User: The target is a SirA family protein from Pseudomonadota.

Target sequence: MAEYTLDARRLLCPLPVIRVQTRVAELMPGDTLRVHCTDPGALLDIPAWCRVHGHRVLESHQDAGEVSLVILIQTNEATTR

Starting binder sequence: SRKEAKKVFKELKNLLKGKVTGKDARNALKKVRKLVEKKEDKDAKKLFKFLEELLEEMIKENGEDNVAAMKSFLQRLINFIKIFFLQ

Predicted complex (target, then binder):
């Protein structure tokens, strides 16, 4: 199980979701992905995307104009694309 | 076409100036769907499908009359058009 980081800062919603979709397709169930964003709408969009695709948000934080989320990958995205 | 996308983009920006309801947001989705159907872009289609699902969740959580929530969704459509159709 590996931990990864994704930079989605300076992207207006809903664009961070594209970066998440692309990156998660490269990951395995059990991996975690830390996503960094600046648009606070990501706190709505990314958890919604995770619910649709069967992943779990482990953490979310907002600090100094930045937002981060940690996603636990729980399904293979090849069947949902 | 780019001209169609500019027309929809301007229409949505004008909607932001007033009250935006769930009905307005659903109508906006229908207009953007027509643009997406013509586009050969798998990422645009996947993201648009997510946006359809997102609107229904936002309506369930906030109600059709929550103007701030509906404007927030409409801004997402505007950003989507700009990136996939105007750049």
């Amino acid at each position: 199980m590996a931990e990864y980081t994704l930079d989605a800062r300076r992207l207006l919603c809903p664009l961070p979701v594209i970066r998440v979709q692309t990156r998660v397709a490269e990951l395995m169930p059990g991996d975690t992905l830390r996503v960094h964003c600046t648009d606070p709408g990501a706190l709505l969009d990314i958890p919604a995307w995770c619910r649709v695709h069967g992943h779990r948000v482990l953490e979310s934080h907002q600090d100094a104009g930045e937002v981060s989320l940690v996603i636990l990958i729980q399904t293979n995205e090849a069947t949902t694309r | 076409s780019r001209k169609e996308a500019k027309k929809v983009f301007k229409e949505l920006k004008n909607l932001l100036k007033g009250k935006v309801t769930g009905k307005d947001a659903r109508n906006a989705l229908k207009k953007v769907r027509k643009l997406v159907e013509k586009k050969e872009d798998k990422d645009a289609k996947k993201l648009f499908k997510f946006l359809e699902e997102l609107l229904e969740e936002m309506i369930k959580e906030n109600g059709e009359d929550n103007v701030a929530a509906m404007k927030s969704f409409l801004q997402r459509l505007i950003n989507f058009i700009k990136i996939f159709f105007l750049q």

Expert: All structures and outcomes discussed here are model predictions, not experimental measurements.

User: What does E57L/R76K do to the binder?

Expert: Predicted binding is weaker, so the starting design remains the reference. In helix 3, Leu57 cannot keep Glu57's salt bridge to target Arg51, although binder Glu61 picks one up. In helix 4, Lys76 preserves Arg76's salt bridge to target Asp45 and its packing, but loses the hydrogen bond to the target's Gly41 backbone. Either loss could be responsible.

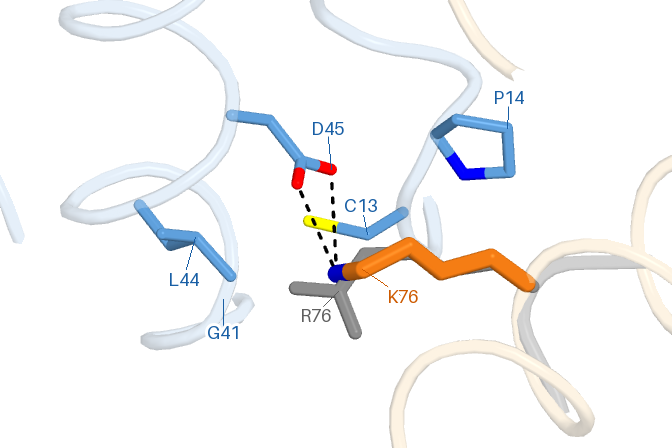
R76K beside target Cys13, Pro14, Gly41 and Asp45, with the old side chain gray, the new one orange and target residues blue. Throughout, dashed lines are the polar contacts of just the one model drawn; a bond that most other predictions lack is treated as absent in the text.

User: What about K39T/L47G/E53M?

Expert: It brings a large predicted loss. In the reference, Leu47 lies against target Pro14, Val17 and Ile18, Glu53 rests on target Val52, and Lys39 makes no lasting contact. The model cannot place this design reliably, so the cause is unclear.

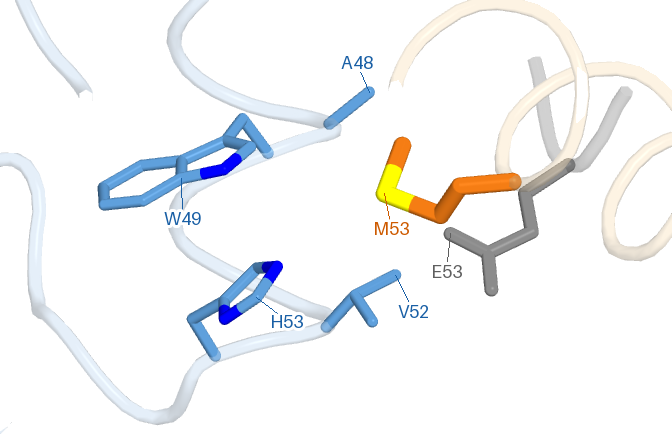
E53M near target Ala48, Trp49, Val52 and His53.

User: And K13E/N62A?

Expert: This design is predicted to bind much more weakly. Neither position, in helices 1 and 3, engages the target before or after, so the contacts offer no explanation.

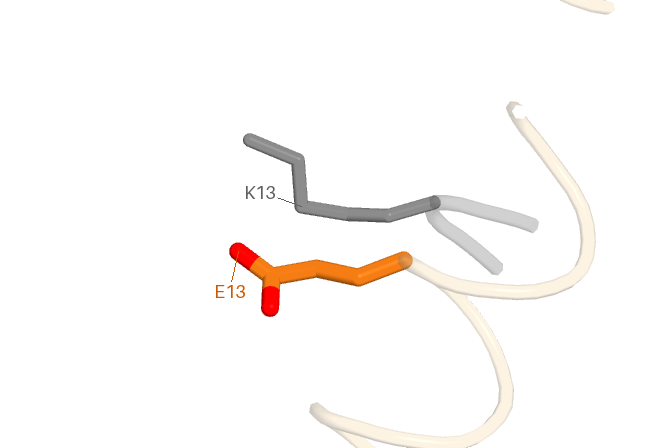
K13E, with no target residue close enough to draw.

User: How does M58I/R76M fare?

Expert: It is computed to be strongly unfavorable, and no reliable complex emerges. Met58 normally leans on target Leu44. Methionine at 76 cannot reproduce arginine's salt bridge or backbone hydrogen bond, a plausible cost, though Ile58 may contribute.

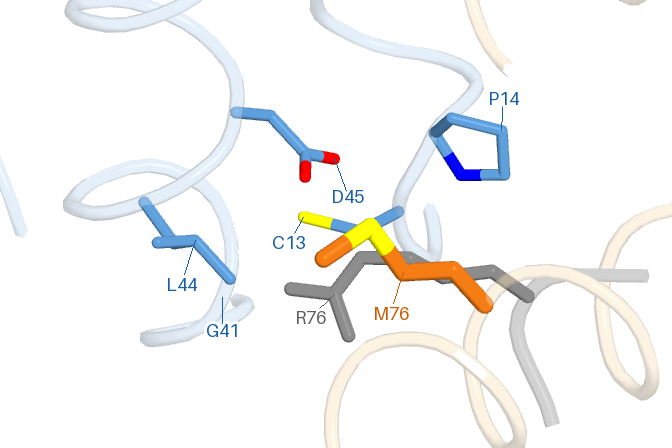
R76M near target Cys13, Pro14, Gly41 and Asp45.

User: What happens with D65N/F80L?

Expert: Predicted binding is stronger, and this design becomes the reference. Loop position 65 stays clear of the target, while Leu80 gives up Phe80's faint contact with target Pro14. Binder Asp43 replaces Phe84 against target Ile18, but these shifts do not clearly explain the gain.

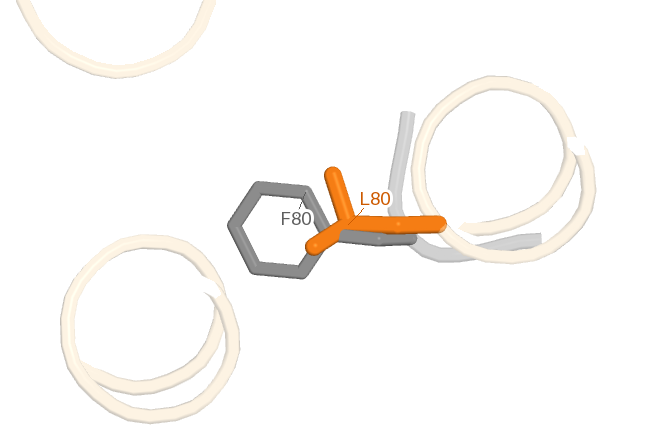
F80L, with no target residue near enough to show.

User: What does K46L/L47G do?

Expert: It gives a predicted gain and is the new reference. Gly47 gives up leucine's packing on target Pro14, Leu15, Val17 and Ile18, merely brushing Ile18, while binder Phe84 returns to that residue. Leu46 grazes target Gln21 and Thr22, where lysine grazed Ile18 and Gln21. An uncharged side chain may suit the edge of this nonpolar patch, but neither substitution is isolated. L47G also appears in the unfavorable K39T/L47G/E53M, so its companions or the background evidently matter.

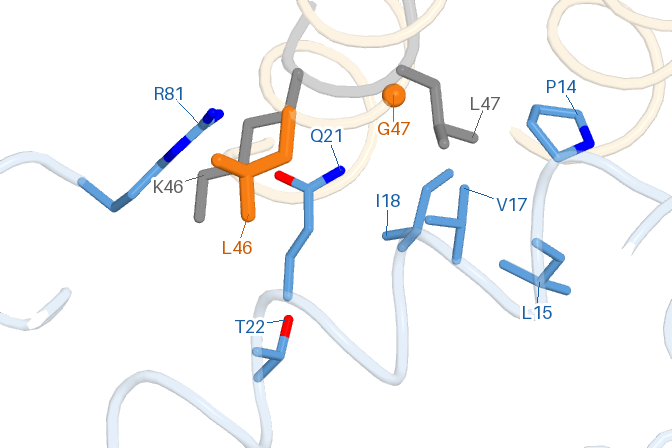
L47G and K46L beside target Pro14, Leu15, Val17, Ile18, Gln21 and Thr22.

User: How about N14D/R33K/L55R?

Expert: This design is predicted to bind more tightly and takes over as the reference. None of the substituted residues holds a contact with the target. Elsewhere, binder Phe50 gains packing on target Pro14, and Glu53 settles on target Val52 and hydrogen bonds to His53. The effect may be an indirect adjustment of how helix 3 sits.

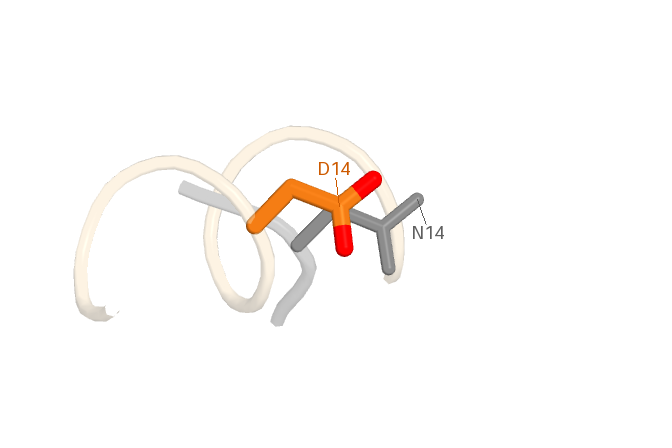
N14D, with no target residue within drawing range.

User: What is the effect of L51A/I83F?

Expert: Predicted binding is essentially unchanged, and the reference stays. Ala51 no longer reaches target Pro14, but binder Arg76 and Leu80 now pack there, perhaps compensating. Phe83 covers target Leu15 as isoleucine does, suggesting that either hydrophobic shape can serve.

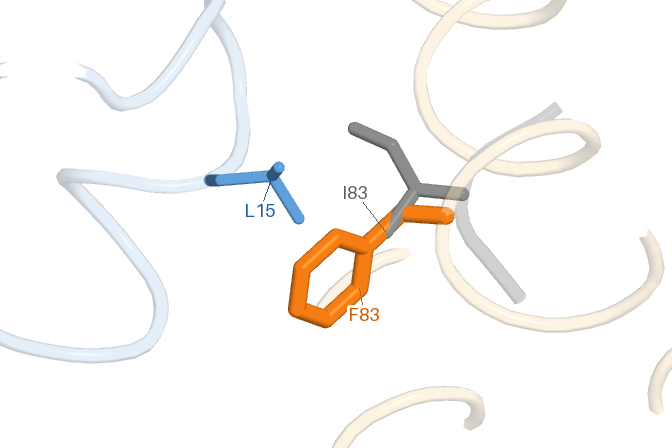
I83F beside target Leu15.

User: And G47Y/R76N?

Expert: The pair is expected to hurt badly, leaving no dependable model of the complex. Asn76 is short and neutral, so it cannot form arginine's salt bridge with target Asp45. Tyrosine might also crowd the area near target Ile18, which Gly47 only skims.

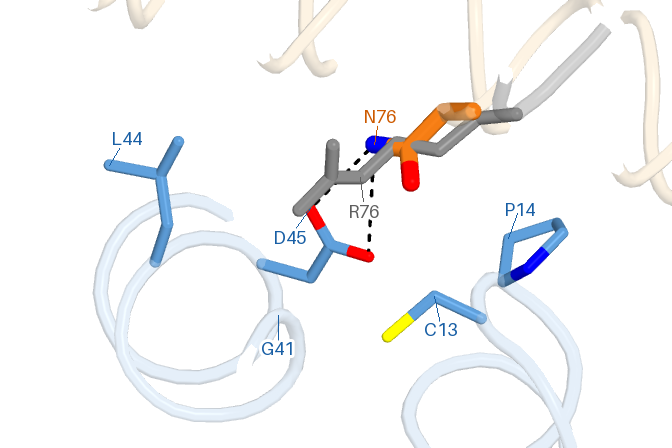
R76N near target Cys13, Pro14, Gly41 and Asp45.

User: What comes of D43K/L51Y/E61D?

Expert: Predicted binding is far weaker. Lys43 still packs on target Ile18, and Tyr51 keeps target Pro14 while adding a hydrogen bond to Asp45. However, the shorter Asp61 loses the salt bridge to target Arg51. Binder Phe50, Met58 and Arg76 also slip off target Pro14, Leu44 and Cys13, respectively. The bulky tyrosine may displace its neighbors, and its new bond does not rescue the design.

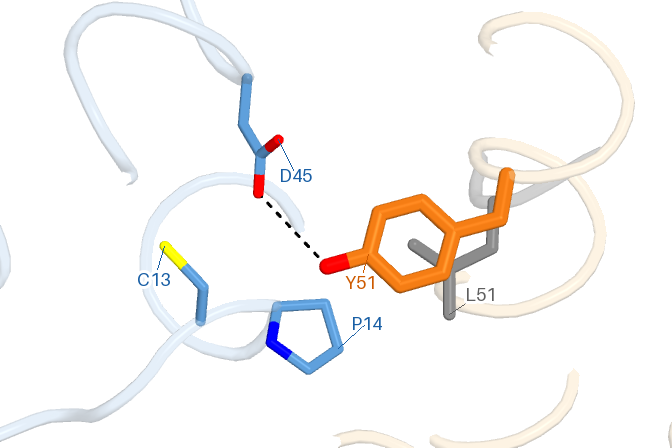
L51Y beside target Cys13, Pro14 and Asp45.

User: How does D43Y/F50I compare?

Expert: It is computed to be unfavorable. Phe50 spans target Pro14, Val17, Asp45 and Trp49, whereas Ile50 reaches only Val17 and Ile18. Tyr43 meets target Thr22 instead of Ile18, and binder Met58 leaves target Leu44. A broad aromatic ring probably fills the site at 50 better, though Tyr43 may share the blame.

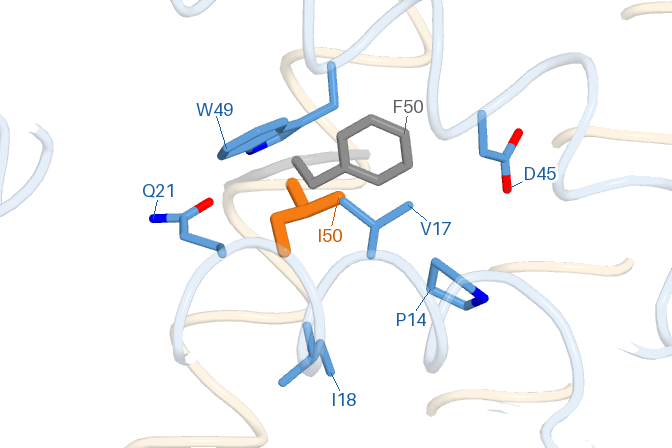
F50I among target Pro14, Val17, Ile18, Asp45 and Trp49.

User: What about E53Q/R76H?

Expert: The result is a large predicted loss. Gln53 stays on target Val52 but drops the hydrogen bond to His53. His76 hydrogen bonds to target Asp45, yet lacks the salt bridge and the bond to Gly41. Binder Glu57 and Met58 lose packing too. Being shorter and mostly neutral, histidine is probably a poor stand-in for arginine.

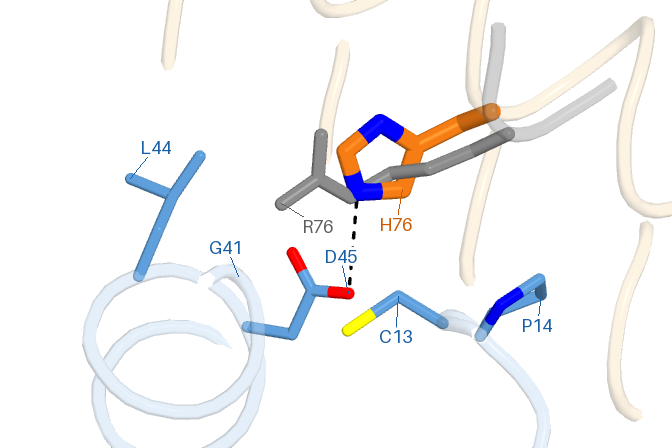
R76H near target Cys13, Pro14, Gly41 and Asp45.

User: What does V20A/N66D do?

Expert: Predicted binding is about the same, so the reference is kept. Both positions lie in loops that do not engage the target. Binder Glu57 gains packing on target Ala48 while Glu61 loses its salt bridge to Arg51, which suggests that this bridge is dispensable.

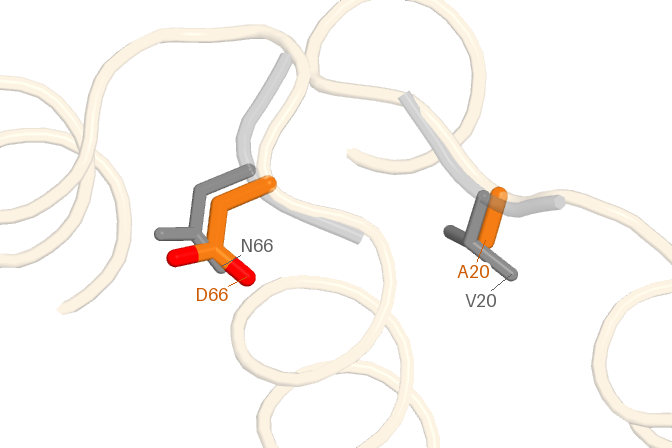
V20A and N66D, with no target residue close enough to appear.

User: And D43V/N79M?

Expert: This design is predicted to bind much more weakly. Met79 keeps target Leu12 and adds Pro14, but cannot make Asn79's hydrogen bond to the Cys13 backbone. Val43 hardly reaches target Ile18, and binder Phe50 loses target Pro14. The exposed backbone of this target loop may need a polar partner, though the substitutions cannot be separated.

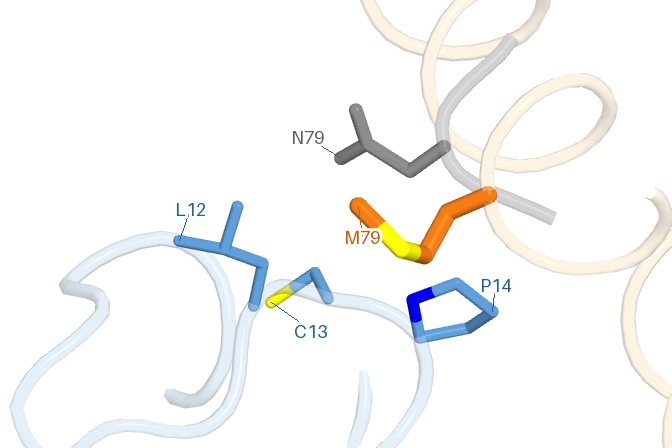
N79M beside target Leu12, Cys13 and Pro14.

User: How does R76Y/L80K fare?

Expert: It is computed to be highly unfavorable, and its placement is uncertain. Tyr76 has no positive charge to offer target Asp45, while Lys80 would put a charge near nonpolar target Pro14, which Leu80 lightly touches. Both could be costly.

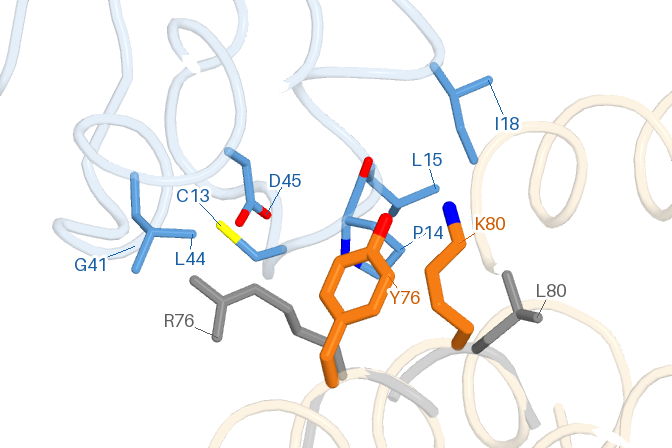
R76Y and L80K laid onto the earlier design's pose, near target Cys13, Pro14, Leu15, Gly41 and Asp45.

User: What happens with L54A/E57A/K82F?

Expert: Predicted binding falls sharply. Ala54 loses leucine's packing on target Leu44, and Ala57 loses both the salt bridge to target Arg51 and the contact with Val52. Position 82 stays off the interface. Binder Glu53 and Met58 also let go, so shortening these side chains seems to loosen this whole stretch of helix 3.

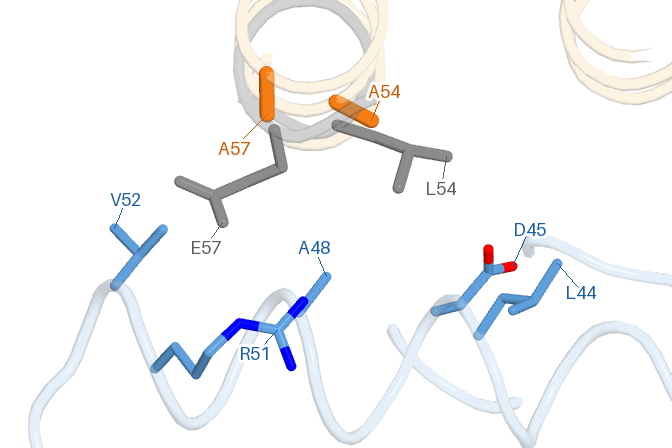
E57A and L54A near target Leu44, Ala48, Arg51 and Val52.

User: Which design is best overall?

Expert: It is the one that accumulates D65N/F80L, K46L/L47G and N14D/R33K/L55R. Its predicted binding is far stronger than the starting design's, and its interface is modelled with confidence.

Final binder sequence: SRKEAKKVFKELKDLLKGKVTGKDARNALKKVKKLVEKKEDKDAKLGFKFLEELREEMIKENGENNVAAMKSFLQRLINLIKIFFLQ

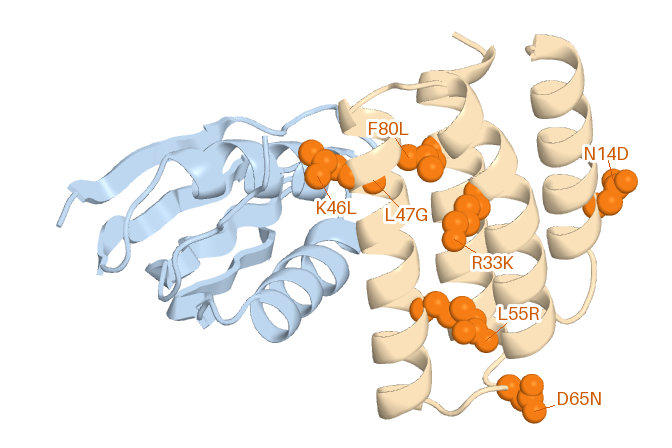
The final complex, with the target pale blue, the binder pale orange and side chains that differ from the start as orange spheres.

User: What does this target want from a binder?

Expert: The predictions favor arginine at binder position 76, pairing with target Asp45 and bonding to the Gly41 backbone. Every design replacing it has weaker predicted binding, least severely with lysine, though each carries another substitution. They also favor asparagine at 79 for the target's Cys13 backbone, and glutamates at 53 and 57 for target His53 and Arg51.

Around these polar contacts, the favored packing uses an aromatic Phe50 against target Pro14, Val17 and Trp49, Leu54 and Met58 against Leu44, and hydrophobic residues at 83 and 84 over Leu15 and Ile18. Leu46 paired with Gly47, along with Asp43, suits the area by target Ile18.

The predictions argue against trading those polar residues for nonpolar ones or shrinking 50 and 54, and more tentatively against bulky rings at 47 or 51 and a charge at 80. Positions away from the target also deserve care, since changes there accompany both predicted gains and losses.